Researcher: The target is the MTH1187 family thiamine-binding protein from a Candidatus Methanomethylicia archaeon: MTAIVEFTVLPLGTPGTSARQYVAKALKALKDAGYSYQLTPMGTIVEAPTIEEALKAVTIAHNSLFEEGVQRVVTVIKVDDRRDKPGMRAQEKVEAALSELKKLEGEG

The starting minibinder is: SELTREFMANLADDLRMLARNGFSADEIKEILDFKVELFADVLGLSDEETQALKDEAAEMVDEYFASQ

A model of the two together, with the target as the first chain:
Amino acid sequence: MTAIVEFTVLPLGTPGTSARQYVAKALKALKDAGYSYQLTPMGTIVEAPTIEEALKAVTIAHNSLFEEGVQRVVTVIKVDDRRDKPGMRAQEKVEAALSELKKLEGEG
Amino acid sequence: SELTREFMANLADDLRMLARNGFSADEIKEILDFKVELFADVLGLSDEETQALKDEAAEMVDEYFASQ
């Protein structure tokens, strides 16, 4: 099961400080915590086994900016949580429905 | 330029979302400036190209708030 997040950590009130420095801090925090990431022109992508793990990565990146003396961070997150397995998921749903149908027919 | 067009559309979406959540025009400009700097750094854009994108983003913000 694979969850994908695309996010940007956005410090506010940081006059004169370039975006590069904050992004580098966040990416180092991700790397140090053992997360793989992809920096794109649109934001940072992390793929994880679950949405909980993907959001932990976002939290680590977000919190890292406060270590730089920032007092306010806005983080924008897009989540794609793909739990669909077309063949296997569909078959599991059919089997469950048939099991329930057999229970209802036999009991009632 | 297709990527730049897609990026600017994403900035417009961010603008609307931030405005709906009560961010001021000045706060939104600071946020969009940060996103433009990131975009420009990853793509290796010139300072002139970067400033042009920042100016376009600021105009989007001003136009949005003037229309509200």

Modeller: Every structure and effect discussed here is predicted, and none rests on a measurement.

Researcher: Would a binder carrying Ile31Val and Leu43Val bind better or worse than the starting design?

Modeller: Neither; it is predicted to bind about the same, so the start remains our baseline. Both mutations shorten side chains on helix 2. Ile31 touches the target's Leu10, Leu12 and Val74, whereas valine reaches only Leu10. Position 43 still meets target Pro41.

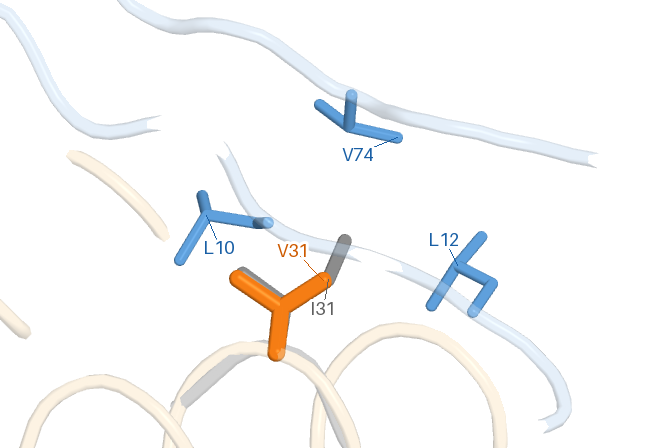
Ile31Val, with the old side chain in gray, the new one in orange and target Leu10, Leu12 and Val74 in blue. Throughout, dashed lines are the polar contacts of just the one model drawn; the description keeps to bonds found in a majority of the models.

Researcher: How would you characterise the outcome of Leu18Phe?

Modeller: Improved predicted binding, and it becomes the baseline. Leu18, on helix 1, only grazes target Val74, while phenylalanine rests against both Val74 and Val76. The larger ring probably covers these hydrophobic strand residues better, although binder Ile31 loses its contact with Val74.

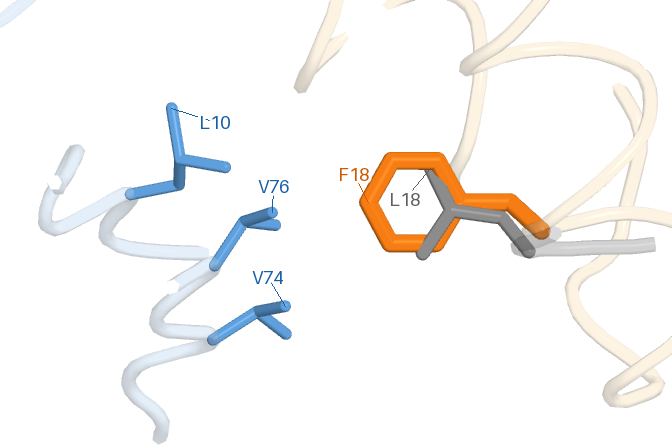
Leu18Phe beside target Leu10, Val74 and Val76.

Researcher: Would swapping the baseline for the Phe18Trp and Glu37Leu variant improve our hit?

Modeller: No, a large predicted setback. Tryptophan still meets target Val74 and Val76, but binder Met17 loses Val76 and binder Ile31 loses target Leu10. On helix 2, leucine cannot make Glu37's hydrogen bond to the backbone of target Ala19. Crowding by the bigger ring, the missing bond or both could be responsible.

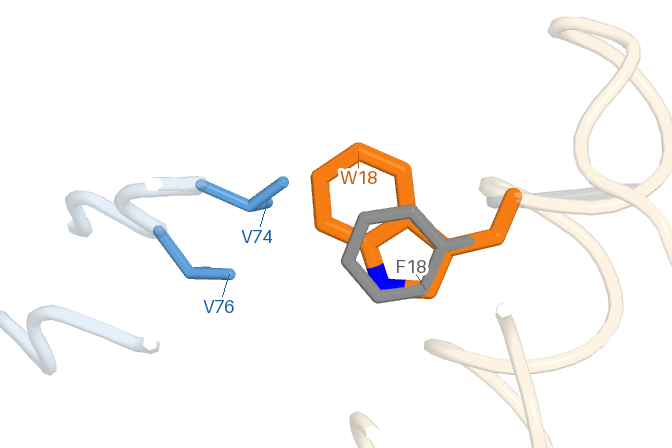
Phe18Trp with target Val74 and Val76, the old binder overlaid on the new pose.

Researcher: Would Glu30Asp bind better or worse than the baseline?

Modeller: Far worse, by prediction. Glu30, on helix 2, lies against target Leu12 and hydrogen-bonds to the backbone of Gly13 and Thr14 in the same loop. Aspartate keeps the charge but makes no lasting contact. Being one carbon shorter, it apparently cannot reach.

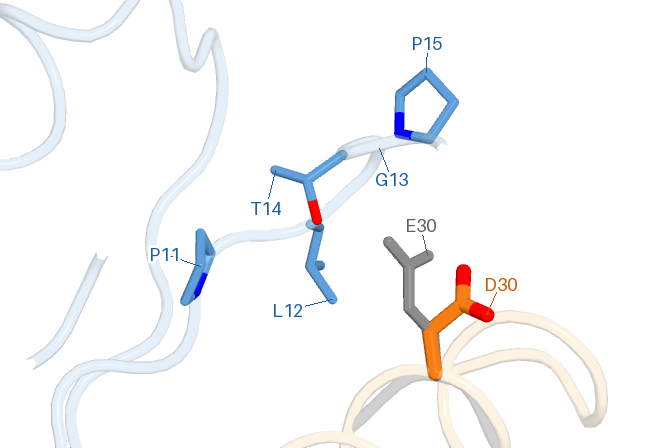
Glu30Asp beside the target stretch from Pro11 to Pro15.

Researcher: What is the outcome of Asn10Gln with Leu38His?

Modeller: Computed binding improves, and both mutations enter the baseline. Leu38, on helix 2, touches target Val23. Histidine keeps that, adds target Leu39 and Pro41, and hydrogen-bonds to the backbone of Thr40. Position 10, on helix 1, stays marginal, and binder Glu6, Glu37 and Val42 each lose some packing. A ring that both packs and hydrogen-bonds is a plausible explanation, but neither mutation is seen alone.

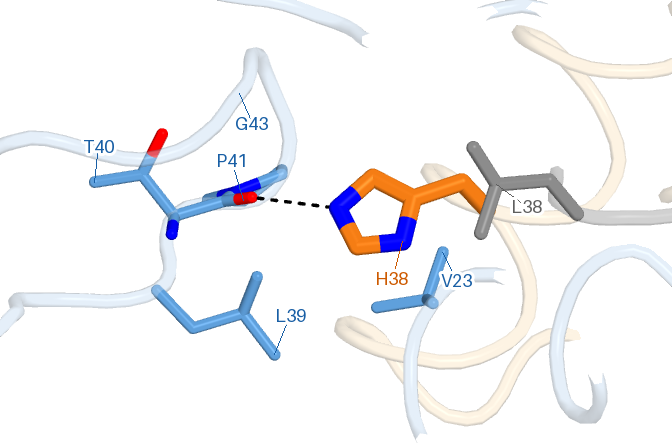
Leu38His among target Val23, Leu39, Thr40 and Pro41.

Researcher: Would adopting Phe7Leu improve our hit?

Modeller: No, it is a lateral change in the predictions, so Phe7 stays. Either side chain on helix 1 rests against target Met42, which suggests that this contact does not require an aromatic ring.

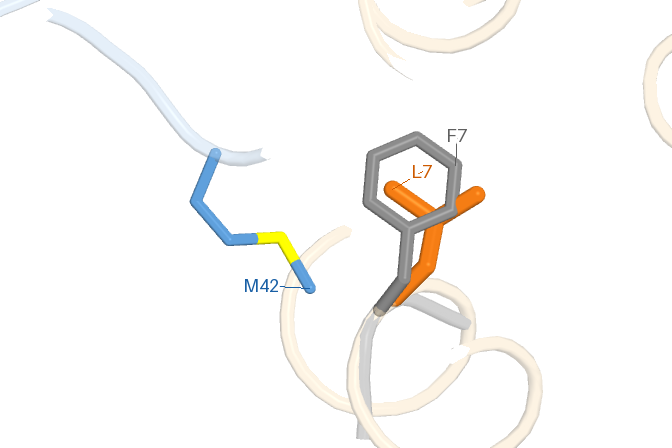
Phe7Leu next to target Met42.

Researcher: Would the Glu2Asn and Ile31Leu variant bind better or worse?

Modeller: Better, as modelled, and both mutations carry forward. Position 2, on helix 1, has no stable target contact either way. Leu31 keeps target Leu10 and Leu12 and recovers Val74. Binder Phe23 and Glu27 also gain target Leu12, and binder Leu3 gains target Met42. Leucine branches farther from the backbone than isoleucine and may fit this patch better, though the credit belongs to the pair.

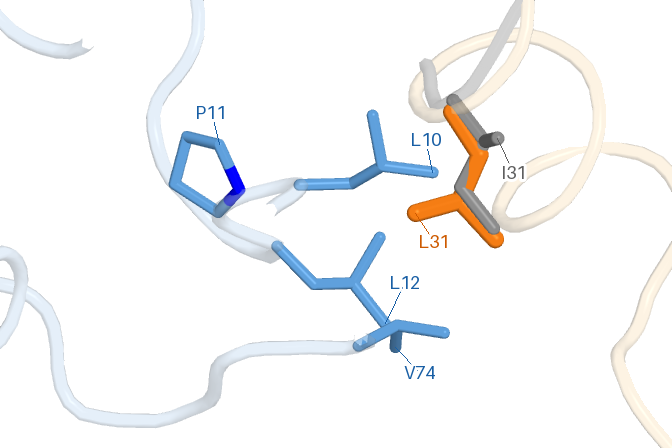
Ile31Leu with target Leu10, Pro11, Leu12 and Val74.

Researcher: Characterise the effect of Met17Asn.

Modeller: Predicted binding is essentially unchanged, and the baseline keeps methionine. Met17, on helix 1, leans on target Val76, while the shorter, polar asparagine finds no steady partner. That contact seems dispensable, perhaps because binder Phe18 also covers the valine.

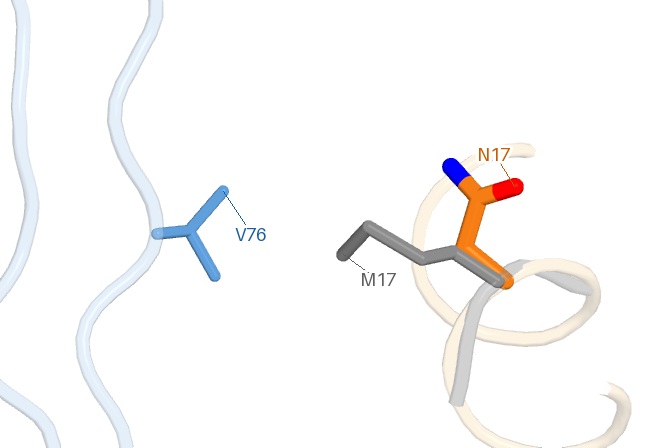
Met17Asn near target Val76.

Researcher: Would switching to Phe7Trp be an improvement?

Modeller: No, a predicted setback. Tryptophan still touches target Met42, but binder Leu3 and Phe39 lose it. Binder Glu30 also stops packing against target Gly13, while binder Glu37 gains target Ala19. The bulkier ring may displace its neighbours around the methionine.

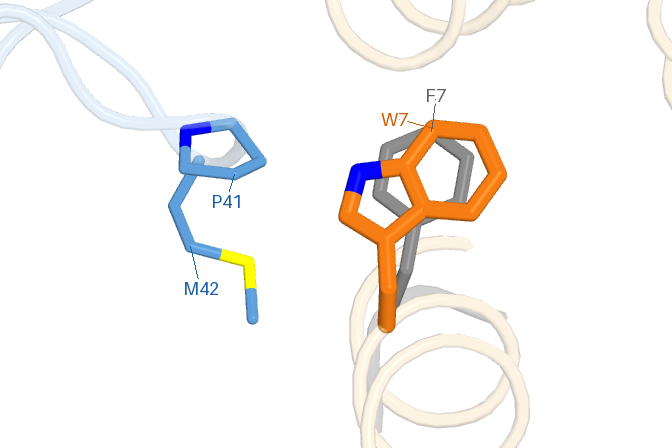
Phe7Trp beside target Pro41 and Met42.

Researcher: Would Glu27Asp with Glu37Asp bind better or worse than the baseline?

Modeller: Neither; expected binding is about the same, and the baseline stands. On helix 2, Asp27 preserves both the salt bridge to target Arg72 and the packing against Leu12. Position 37 only skims the target before and after. A shorter acid is probably tolerated at 27 because its partner is a long, flexible arginine.

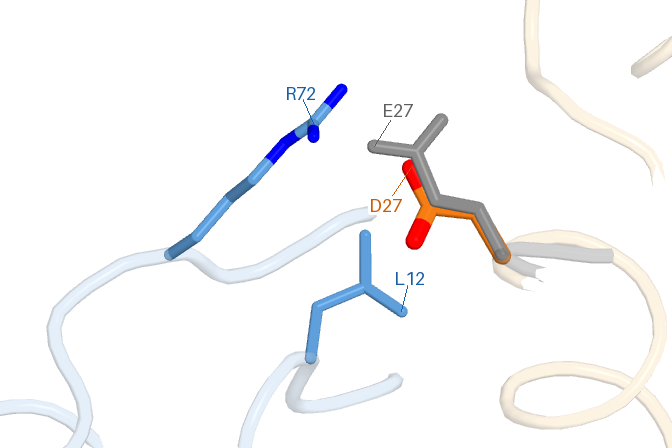
Glu27Asp with target Leu12 and Arg72.

Researcher: How do Phe7Met and Phe18Gly together affect binding?

Modeller: They are predicted to impair it. Methionine maintains the contact with target Met42, but glycine has no side chain to offer target Val74 and Val76. Binder Met17 also loses Val76, and binder Phe23 and Glu27 lose target Leu12. Removing the ring at 18 is the likelier cause, though this variant does not isolate it.

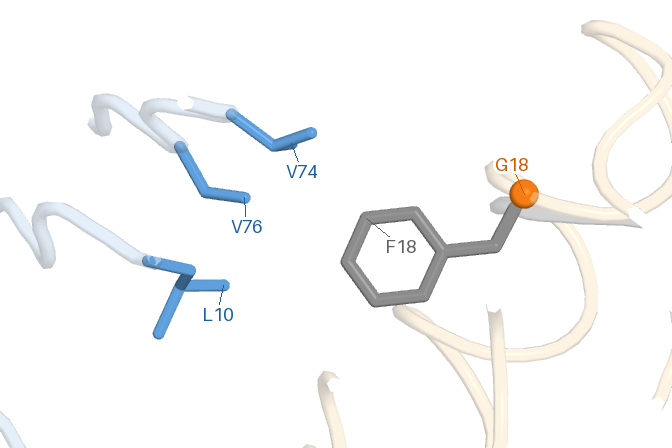
Phe18Gly opposite target Leu10, Val74 and Val76.

Researcher: Would Leu3Trp with Phe18Val improve on the baseline?

Modeller: No, the computed setback is large. Trp3, on helix 1, keeps target Met42 and adds Leu101, but Val18 has no stable contact with target Val74 or Val76. Binder Phe23, Glu27 and Glu30 also lose packing at target Leu12 or Gly13. Valine seems too short for position 18, and the tryptophan may contribute to the disruption.

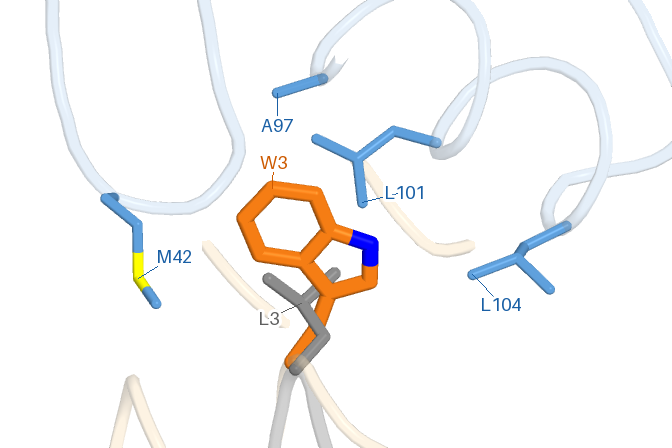
Leu3Trp with target Met42, Ala97, Leu101 and Leu104, the old binder overlaid on the new pose.

Researcher: Would the Phe34Met and Lys35His variant bind better or worse?

Modeller: Far worse, according to the prediction. Phe34, on helix 2, sits between the target's strand residues Leu10 and Pro11 and its helix residues Ala19, Tyr22 and Val23. Methionine loses Leu10 and Val23, and binder position 35 trades target Leu10 for Thr8. A slender chain probably fills this pocket less well than a ring, but both mutations give up Leu10, so either may matter.

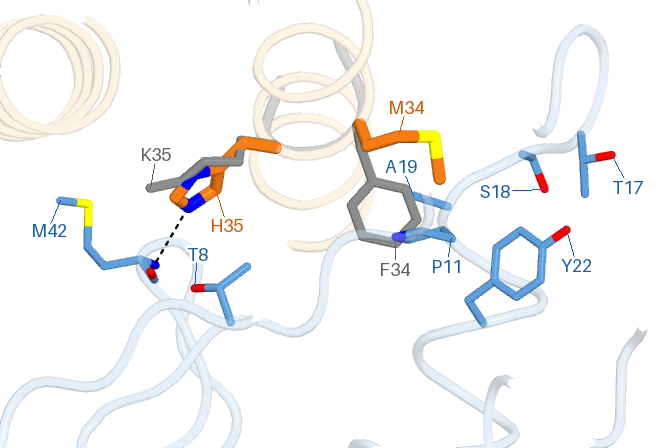
Phe34Met and Lys35His among target Thr8, Pro11, Ala19 and Tyr22.

Researcher: Characterise the outcome of Phe34Val with Glu37Asp.

Modeller: Impaired binding, as modelled. Val34 retains target Leu10 and Pro11 but loses Ala19, Tyr22 and Val23, while Asp37 settles against Ala19. Glu37Asp is tolerated alongside Glu27Asp, so the likely problem is that valine cannot span the pocket.

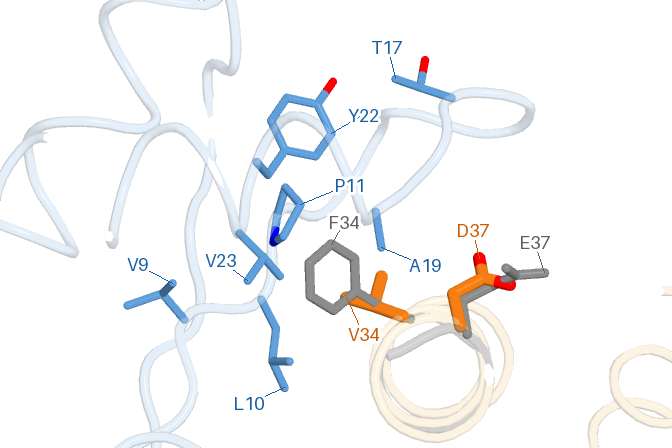
Phe34Val and Glu37Asp with target Leu10, Pro11, Ala19, Tyr22 and Val23.

Researcher: Would taking Phe7Leu and Phe23Ile improve our hit?

Modeller: No, it is predicted to be a sideways move, and neither is kept. Phe23, in the binder's loop, lies against target Leu12 and Val74, whereas isoleucine only brushes Arg72 and Val74. Leu7 holds target Met42, which binder Leu3 loses and binder Gln10 gains. Binder Phe18 picks up target Leu10, possibly compensating for the looser loop contact.

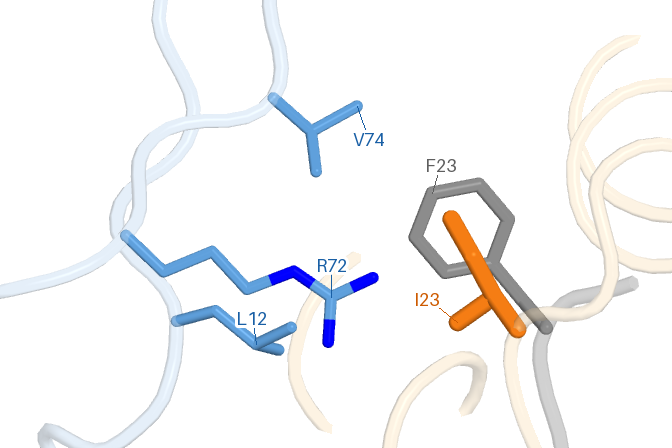
Phe23Ile near target Leu12, Arg72 and Val74.

Researcher: Would Phe7Leu with Phe23Leu bind better or worse?

Modeller: About the same in the predictions, so the baseline holds. Leu23 makes only a glancing contact with target Arg72, and the surrounding contacts shift as they do with isoleucine. Both variants suggest that the ring at 23 is replaceable, at least alongside Leu7.

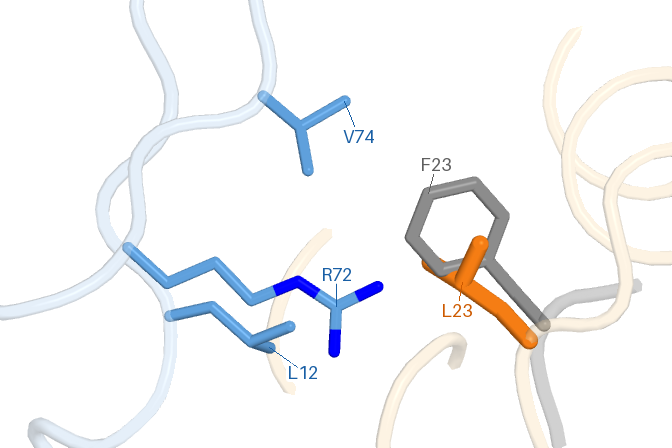
Phe23Leu near target Leu12, Arg72 and Val74.

Researcher: What does Leu3Ile do to binding?

Modeller: It leaves predicted binding roughly unchanged, and Leu3 stays. Leucine rests on target Met42, while isoleucine just grazes Pro41 and Met42. Binder Glu30 also loses its packing against target Gly13. Close packing at position 3 appears to contribute little.

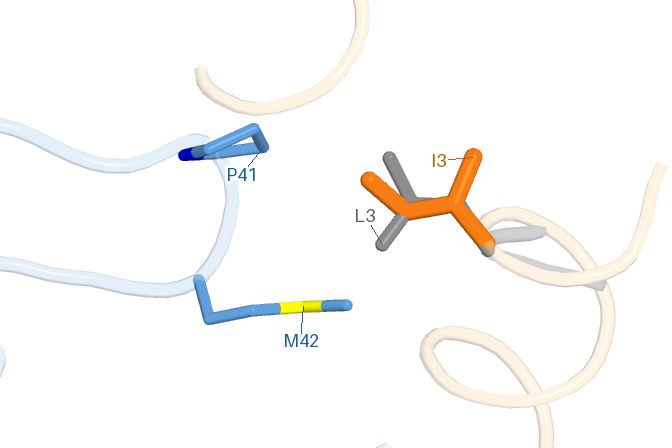
Leu3Ile beside target Pro41 and Met42.

Researcher: Would swapping the baseline for the Glu6Asp and Glu30His variant be an improvement?

Modeller: No, the modelled change is lateral and is not adopted. Asp6, on helix 1, nearly loses target Met42. His30 gives up target Gly13 but keeps Leu12, hydrogen-bonds to Thr14 and adds Thr17. Binder Asp33 and Lys54 also engage Thr17, while binder Glu27 loses Leu12. Unlike aspartate, histidine still reaches the loop, which suggests that reach and hydrogen bonding matter more than negative charge at position 30.

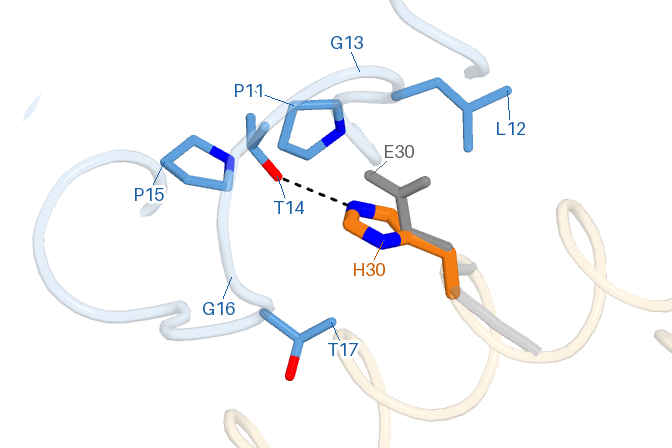
Glu30His along the target stretch from Pro11 to Thr17.

Researcher: Which design is best overall?

Modeller: The one carrying Glu2Asn, Asn10Gln, Leu18Phe, Ile31Leu and Leu38His. It is predicted to bind far better than the start, with a confidently modelled interface. Its sequence is: SNLTREFMAQLADDLRMFARNGFSADEIKELLDFKVEHFADVLGLSDEETQALKDEAAEMVDEYFASQ

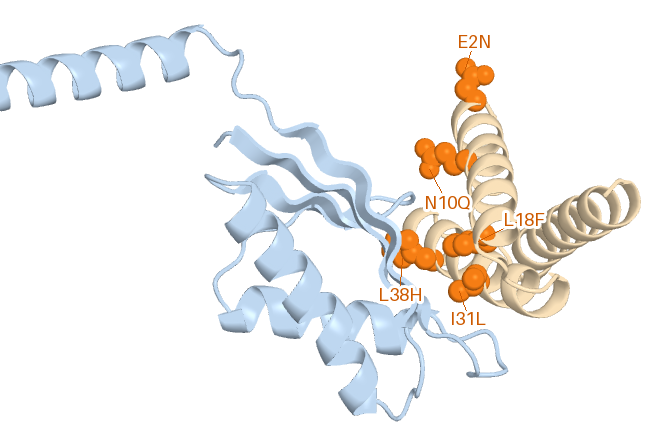
The final complex, with the target pale blue, the binder pale orange and the side chains that differ from the start as orange spheres.

Researcher: What does this target want from a binder?

Modeller: The predictions favor well-fitted hydrophobic side chains. Binder Phe18 covers target Val74 and Val76, and binder Phe34 spans the pocket from target Leu10 to Val23. Binder Leu31 joins target Leu10, Leu12 and Val74, while binder His38 combines packing with a hydrogen bond to the backbone of target Thr40. The support for Leu31 and His38 comes from paired mutations.

They also favor a polar side chain at binder position 30 long enough to reach the target loop around Thr14, such as glutamate or histidine. Either acid at binder position 27 pairs with target Arg72, and phenylalanine or leucine at 7 suits target Met42. Binder positions 17 and 23 look more forgiving.

The predictions argue against aspartate at 30 and tryptophan at 7. Less directly, because those variants carry a second mutation, they argue against glycine, valine or tryptophan at 18 and methionine or valine at 34.